Variants of a nanobody against a fungal glutaredoxin domain

The target was a glutaredoxin domain-containing protein from a fungus of uncertain classification (Fungi incertae sedis). The site comprised its CPYC motif, the helix that begins there, and neighbouring loops.

Target sequence: MSRAALDKINQLIASNAVMVFSKSYCPYCRRAKGALDDLKVAYNALELDMTNDGSDLQAALKELTGQRTVPNIFIHQKHIGGCDDLLAGITNQSVQQLLTSKST

Starting nanobody: EVQLLESGGGEVQPGGSLRLSCAASGFTVSSLPMSWYRQAPGKQREWVSVIFSGGGTDYAESVKGRFTISRDNAKNTLYLQMSSLRAEDTAVYYCAKFSDDEDDDDHYWGQGTLVTVKP

The two are predicted to dock like this:
């Protein structure tokens, strides 16, 4: 487990209201991004397949959250989960509630 | 063994149409997401379209309304129907299988089929 990888992940999560850890060829990542676009939500994405430390970052995400798979999504530092979790959260309005930042 | 064989490419005039085929073996095309990508000379490979196992589809903005992805499960074949073709659609087109696995090393590509839209 890389301390540097964990620090980078925590920094990205802290500095972005919506953070998507992604792979550029992943259809589920594209679907999740499309759902955020449909809501007119700004997000930041890091493409793990396009960074030299991508596998270290993915291992750190597994350690932090229990989830290795992409997309791996955070909203206001809360771990949402993957594509299906995001879509379910949109359907039940919990994603929209988080986006309005009532929890600070 | 996973194999993906693209065909149907050729030369076409602007405004013309082509249907690309991707014959798959070693897996069932309906069991996982299948995609089309393309690579124009001197450019990076770009995503064109996807069909998910449940039948949902999506398209790159540059091809929306002109291209249609589909599949024939009996023939285990993926299709891309291209219409209103433009010079910028000239590229080698690839079909791609997304791995069920977390690991991106299992992403498979065919050999490609060339589409040339002549000016």
């Amino acid at each position: 487990m890389s301390r540097a990888a964990l620090d980078k992940i925590n920094q990205l999560i802290a500095s972005n209201a919506v953070m998507v850890f992604s792979k550029s060829y992943c259809p589920y990542c594209r679907r999740a991004k499309g759902a955020l676009d449909d809501l007119k939500v700004a997000y930041n994405a890091l493409e793990l397949d396009m960074t030299n430390d991508g596998s270290d970052l993915q291992a750190a995400l597994k350690e932090l959250t229990g989830q290795r798979t992409v997309p791996n999504i955070f909203i206001h530092q809360k771990h949402i989960g993957g594509c299906d979790d995001l879509l379910a959260g949109i359907t039940n309005q919990s994603v929209q509630q988080l986006l309005t930042s009532k929890s600070t | 063994e996973v194999q993906l064989l693209e065909s149907g490419g050729g030369e076409v005039q602007p405004g013309g149409s082509l249907r690309l085929s991707c014959a798959a073996s070693g897996f069932t095309v309906s069991s996982l997401p299948m995609s089309w990508y393309r690579q124009a000379p001197g450019k990076q490979r770009e995503w064109v379209s996807v069909i998910f196992s449940g039948g949902g589809t999506d398209y790159a903005e540059s091809v929306k309304g002109r291209f249609t992805i589909s599949r024939d499960n009996a023939k285990n074949t993926l299709y891309l129907q291209m219409s209103s073709l433009r010079a910028e659609d000239t590229a080698v087109y690839y079909c791609a299988k997304f791995s069920d696995d977390e690991d991106d090393d299992d992403h498979y590509w065919g050999q490609g089929t060339l589409v040339t839209v002549k000016p």

All structures, and every gain, loss or lack of change described here, were estimated by computation rather than measured. Numbering runs sequentially along each chain and follows no antibody scheme. Each variant was built on the best design so far, the current lead, and compared with it.

The first variant carried F98L in CDR3, where the phenylalanine lay against target Y25, C26, P27 and Y28. Predicted affinity fell. The variant could not be placed reliably on the target, but leucine probably covered this stretch less well than a flat ring.

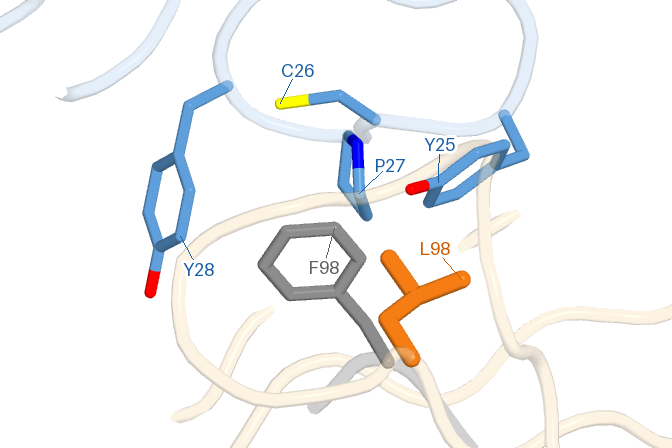
F98L laid onto the earlier pose, with the old side chain gray, the new one orange, and target Y25, C26, P27 and Y28 blue. The close-ups each come from a single predicted structure, whose polar contacts are dashed; the text counts only contacts that most of the models share.

In CDR1, P33L replaced a proline that rested on target P27 and Y28. This was predicted to be harmful. No dependable pose emerged, although the compact proline may have suited a space too tight for leucine.

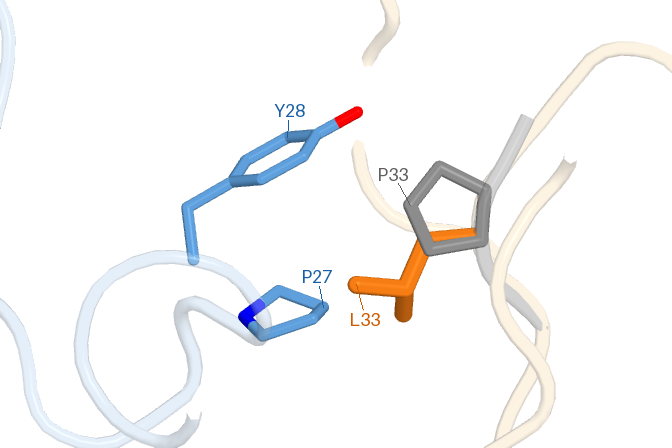
P33L laid onto the earlier pose, beside target P27 and Y28.

P33Y put an aromatic ring in place of the same proline. The variant was predicted to bind more weakly. Its placement was also uncertain, and crowding was again a plausible cause.

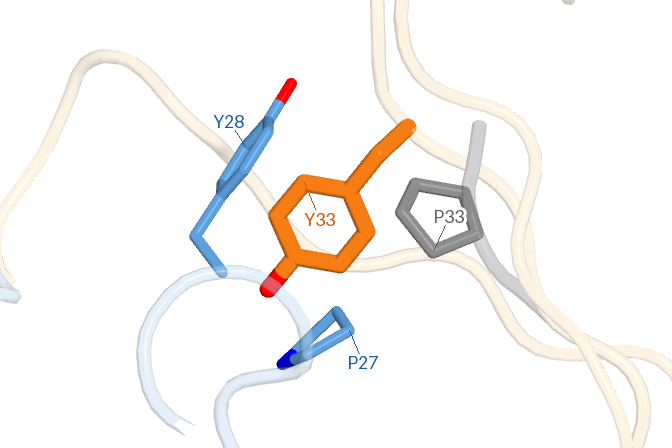
P33Y with target P27 and Y28.

D100Q changed a CDR3 aspartate that had no persistent contact with the target. Predicted affinity rose sharply, and the variant became the current lead. Q100 packed against target T69 and V70, hydrogen-bonded to the V70 backbone, and used its own backbone to bond with target R68. The longer, neutral side chain probably reached a loop that aspartate could not, and its amide can donate as well as accept hydrogen bonds.

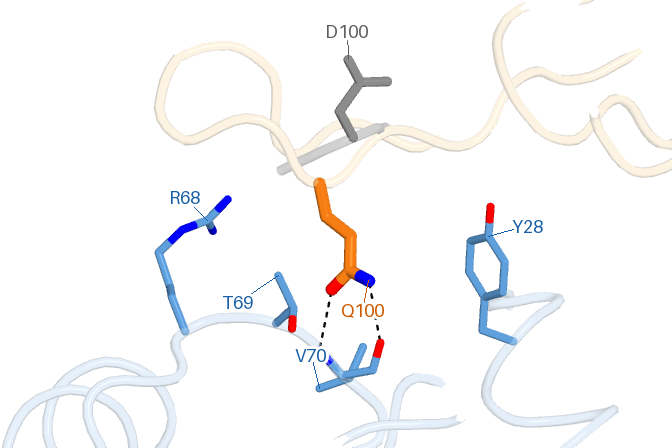
D100Q with target Y28, R68, T69 and V70, the old binder laid onto the new pose.

The next variant combined Q100Y, at that loop contact, with H107A, at a CDR3 histidine lying against target Y25. The pair was predicted to be harmful. Y100 touched target Y28 and T69 but lacked the glutamine's hydrogen bonds, while A107 still reached Y25. Binder F98 also lost its packing with target Y28, as did binder E102 with target R68. The missing bonds may have mattered, but the replacements were not separated here.

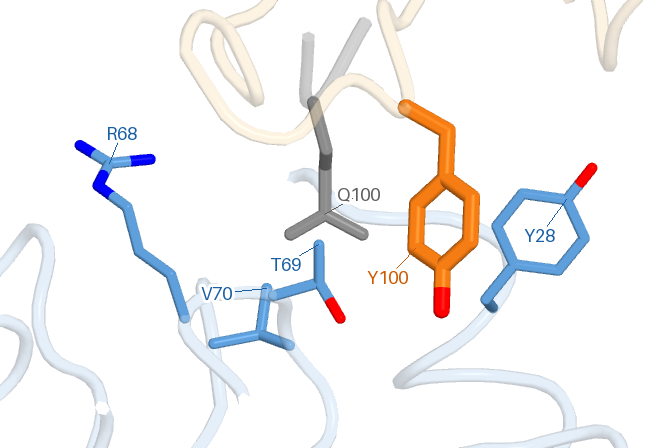
Q100Y with target Y28, R68, T69 and V70.

F52V shortened a CDR2 side chain that spanned target P27, Y28 and R31. Predicted affinity fell steeply. Modelling gave no trustworthy pose; valine was presumably too small to bridge these helix residues.

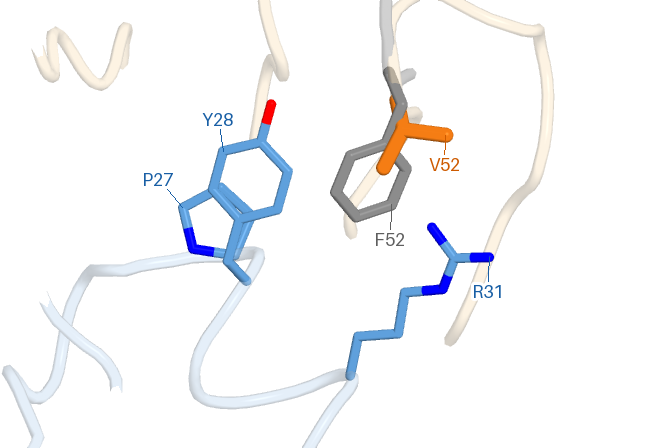
F52V with target P27, Y28 and R31.

G54D, at a CDR2 glycine without a stable target contact, was paired with F98Y, at the ring covering target Y25 through Y28. This variant was predicted to bind more tightly, and both replacements were carried forward. D54 formed a salt bridge with target R31, and Y98 kept the phenylalanine's contacts. The packing of binder Q100 shifted from target V70 to Y28, binder V50 left target P27, and binder E102 lost a salt bridge to target K62. The new charge pair was a plausible contributor, though neither replacement was tested alone.

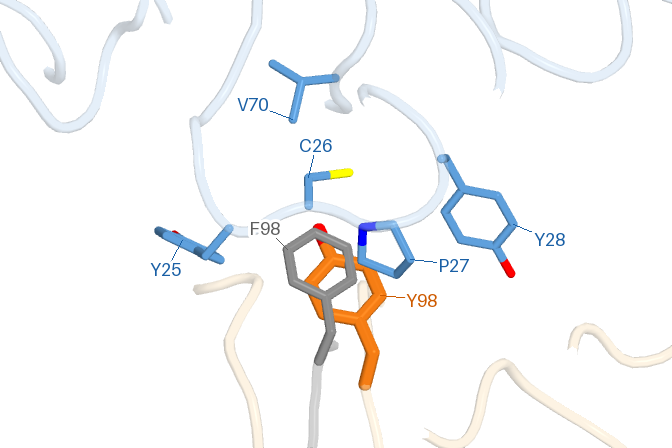
F98Y with target Y25, C26, P27, Y28 and V70.

D54N exchanged the aspartate paired with target R31 for a neutral amide of similar size. Predicted affinity dropped. N54 held no lasting contact, although binder D58 now paired with R31 and binder V50 returned to target P27. This suggested that the negative charge at position 54 was useful.

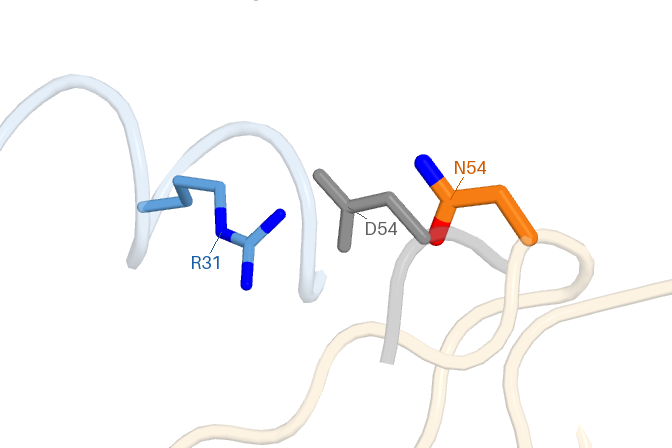
D54N with target R31.

L32D in CDR1 and S53P in CDR2 altered residues that did not consistently touch the target. Together they were predicted to be helpful, and the variant became the current lead. D32 still made no steady contact, P53 only grazed target Y28, and binder Q100 stopped packing against Y28. These contacts did not explain the gain; an effect on loop shape was possible.

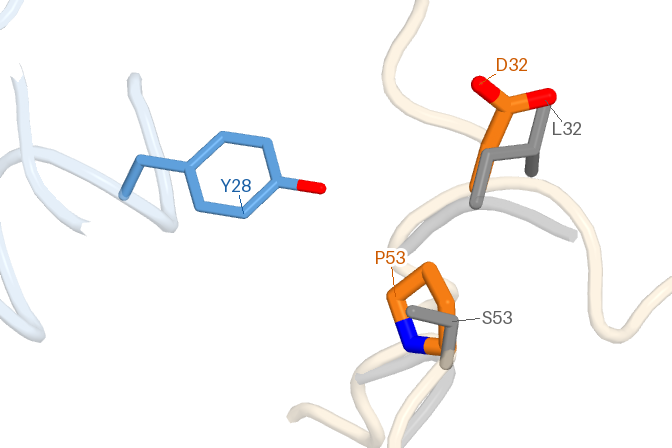
S53P and L32D with target Y28.

P33Y, at the proline on target P27 and Y28, was then combined with D103Y, at a CDR3 residue whose backbone hydrogen-bonded to target R68. The variant was predicted to bind much more weakly. Y33 kept the proline's partners, but Y103 disengaged, and binder Y98 lost target C26, P27 and Y28. The bulky Y33 may have displaced Y98, with the lost R68 bond possibly adding to the cost.

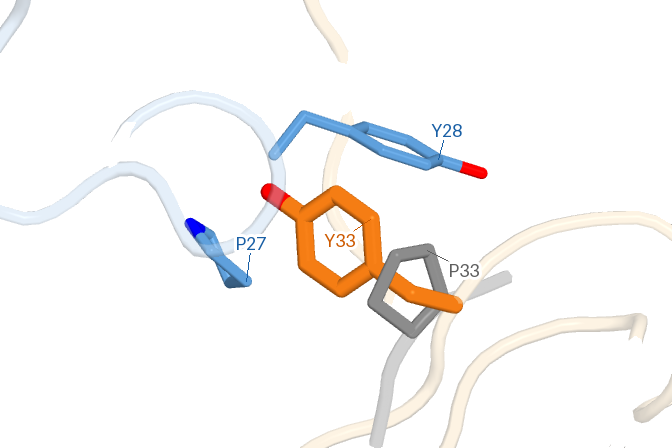
P33Y beside target P27 and Y28.

F52I placed a branched aliphatic side chain where the ring met target P27, Y28 and R31. It was predicted to be very harmful. I52 retained only R31, and new contacts from binder V50 to target P27 and from the binder D105 backbone to target Y25 did not compensate. Hydrophobicity alone was apparently insufficient without the ring's breadth.

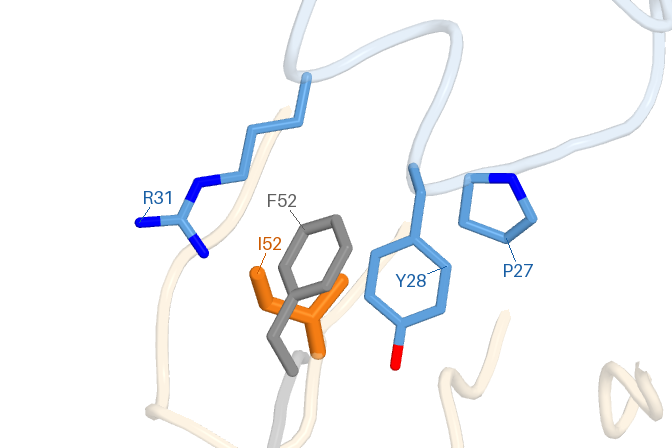
F52I with target P27, Y28 and R31.

Q100Y was next made alone, replacing the glutamine that touched target T69 and bonded to the V70 backbone. Predicted affinity fell. Y100 lay against target Y28 and T69, and the binder D105 backbone gained a bond to target Y25. The V70 hydrogen bond was gone, however, and was probably worth more than the added packing.

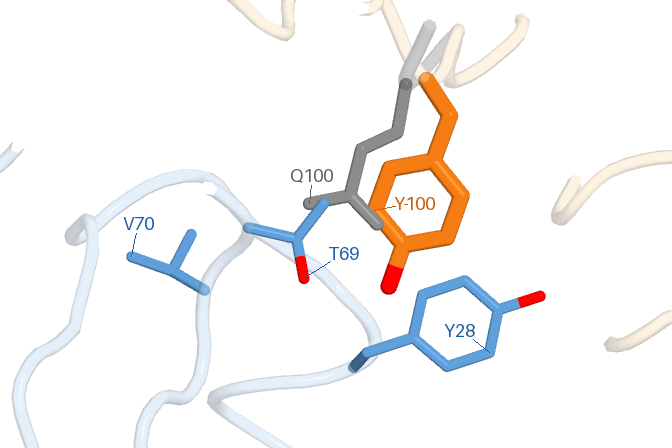
Q100Y with target Y28, T69 and V70.

The Q100Y and H107A pair was also made on the current lead, where the old residues engaged the target's T69–V70 loop and Y25, respectively. Here the fall in predicted affinity was large. Y100 touched target Y28 and T69 and hydrogen-bonded to T69 instead of V70, while binder Y98 lost Y28. A107 scarcely reached target Y25, which binder Y37 and W109 now packed against. The greater loss than with Q100Y alone suggested that the histidine ring contributed.

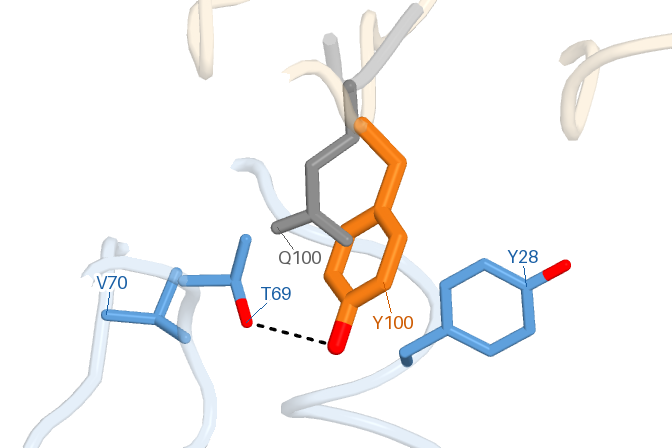
Q100Y beside target Y28, T69 and V70.

D54E lengthened the acid paired with target R31, while Q100L removed the amide bonded to target V70. The combination was predicted to bind more weakly. E54 preserved the salt bridge, whereas L100 left the loop and touched only target Y28. Leucine's lack of a hydrogen-bonding side chain was the likelier cause, though a cost from E54 could not be excluded.

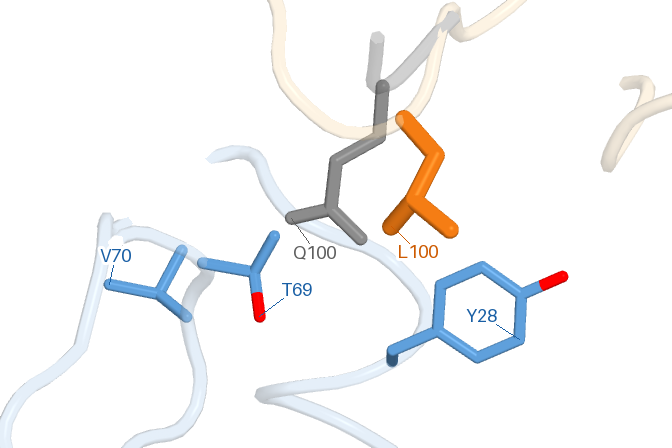
Q100L with target Y28, T69 and V70.

P33Y and Y98F changed residues that shared target P27 and Y28, with Y98 also covering target Y25 and C26. They were predicted to be strongly harmful. Y33 held the proline's contacts, but F98 came away from the target and binder H107 lost Y25. Binder D32 gained a hydrogen bond to target Y28, and binder D58 met target R30. Because phenylalanine had packed well at position 98 earlier, crowding by Y33 seemed the better explanation.

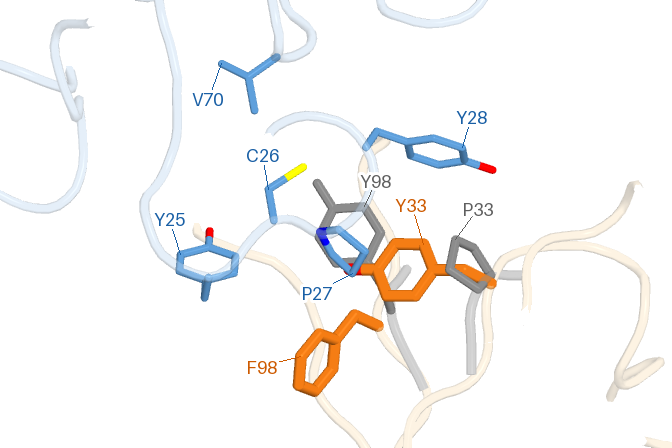
Y98F and P33Y with target Y25, C26, P27, Y28 and V70.

F52D replaced the ring over target P27, Y28 and R31, and D104E extended a CDR3 residue that brushed target R68. Predicted affinity dropped greatly, and no reliable pose was found. A small charged group in place of the ring was the probable cause, although D104E was not assessed separately.

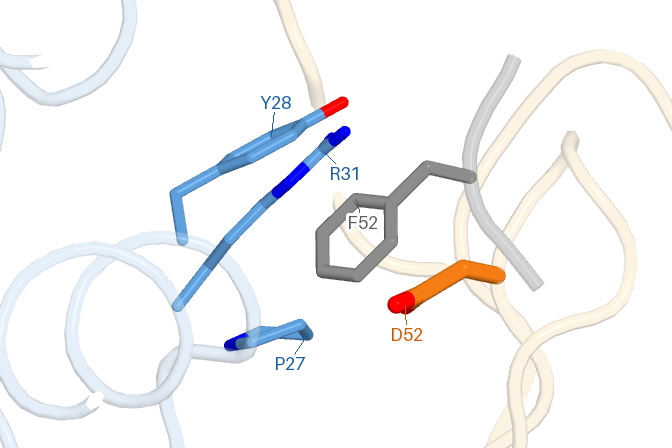
F52D with target P27, Y28 and R31.

S35I altered a CDR1 serine at the edge of target P27. It came with D105Y, at a CDR3 aspartate that packed and formed a salt bridge with target K23 and hydrogen-bonded to target Y25. The variant was predicted to bind more weakly. I35 remained marginal, and Y105 simply rested on Y25, so the loss of the aspartate's polar interactions may have been responsible.

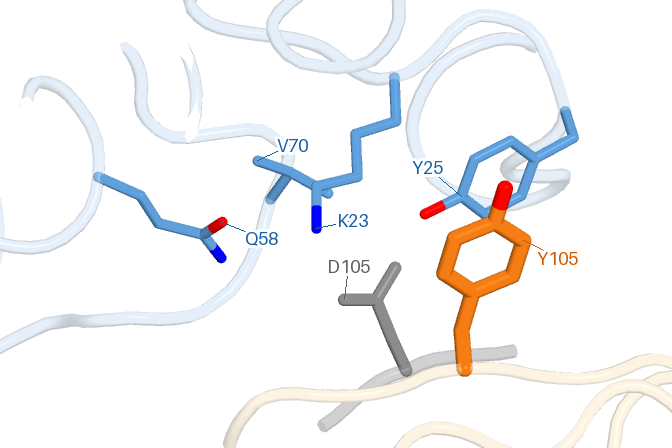
D105Y with target K23, Y25, Q58 and V70.

F52I, at the ring spanning the target helix, was combined with G56A, at a CDR2 glycine in slight contact with target R31. Predicted affinity fell markedly. A56 stayed peripheral, and I52 again kept R31 but lost target P27 and Y28. The resemblance to F52I alone pointed to the missing ring.

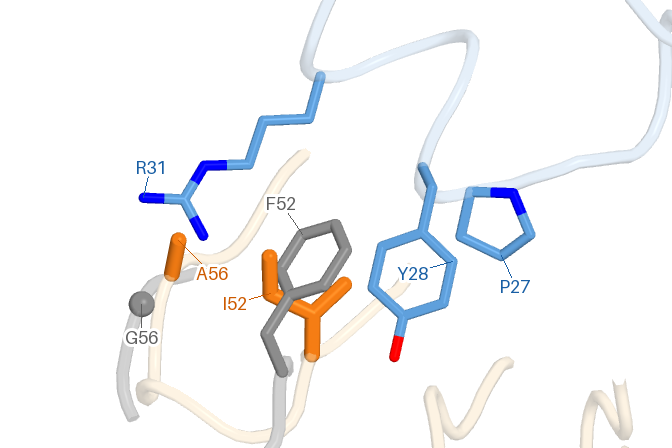
F52I and G56A with target P27, Y28 and R31.

S35D added an acid at the serine near target P27, while D54S removed the one paired with target R31. The exchange was predicted to be harmful. D35 formed a salt bridge with target R30, but S54 hardly reached R31. The new charge pair apparently did not make up for the old one, or carried a cost of its own.

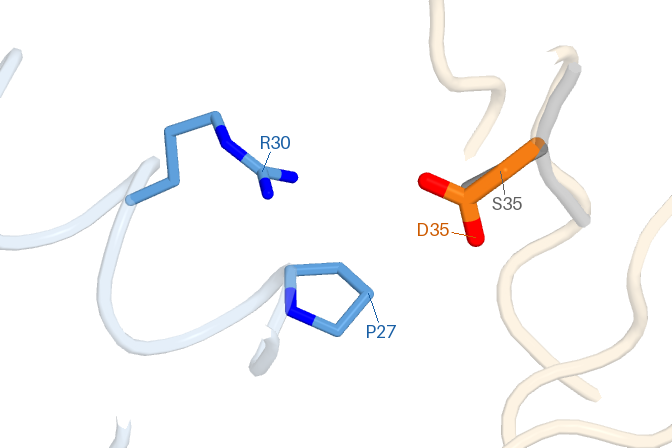
S35D with target P27 and R30.

The best design overall carried L32D, S53P, G54D, F98Y and D100Q. It was predicted to bind much more tightly than the starting nanobody, and its interface was modelled with confidence.

Final sequence: EVQLLESGGGEVQPGGSLRLSCAASGFTVSSDPMSWYRQAPGKQREWVSVIFPDGGTDYAESVKGRFTISRDNAKNTLYLQMSSLRAEDTAVYYCAKYSQDEDDDDHYWGQGTLVTVKP

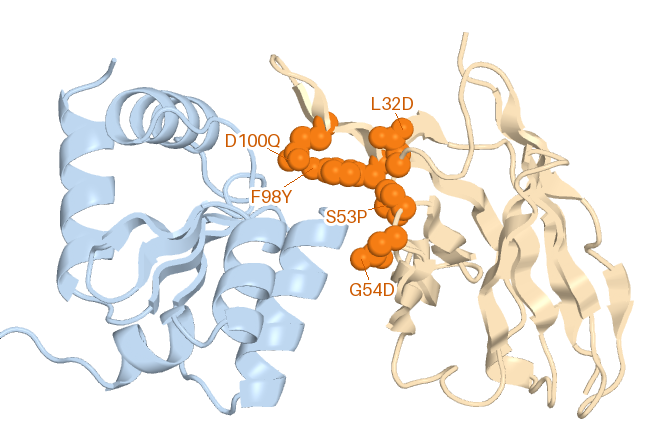
The whole final complex, with the target pale blue, the binder pale orange, and side chains that differ from the start as orange spheres.

The predictions favored a binder that covered target Y25 through Y28 with a compact proline at position 33, phenylalanine at 52 and an aromatic ring at 98, supported by H107 against target Y25 and framework W47 against target R30. Around this core they favored matched polar groups: glutamine at 100 for the target V70 backbone, and aspartates at 54 and 105 for target R31 and K23. The backbones of binder E102 and D103 held target R68, and binder D32 and P53 were favored as a pair for reasons the contacts left open. The changes to avoid, by these predictions, were bulk at position 33, loss of the rings at 52, 98 or 107, removal of the acids at 54 or 105, and trading the hydrogen bond at 100 for hydrophobic packing.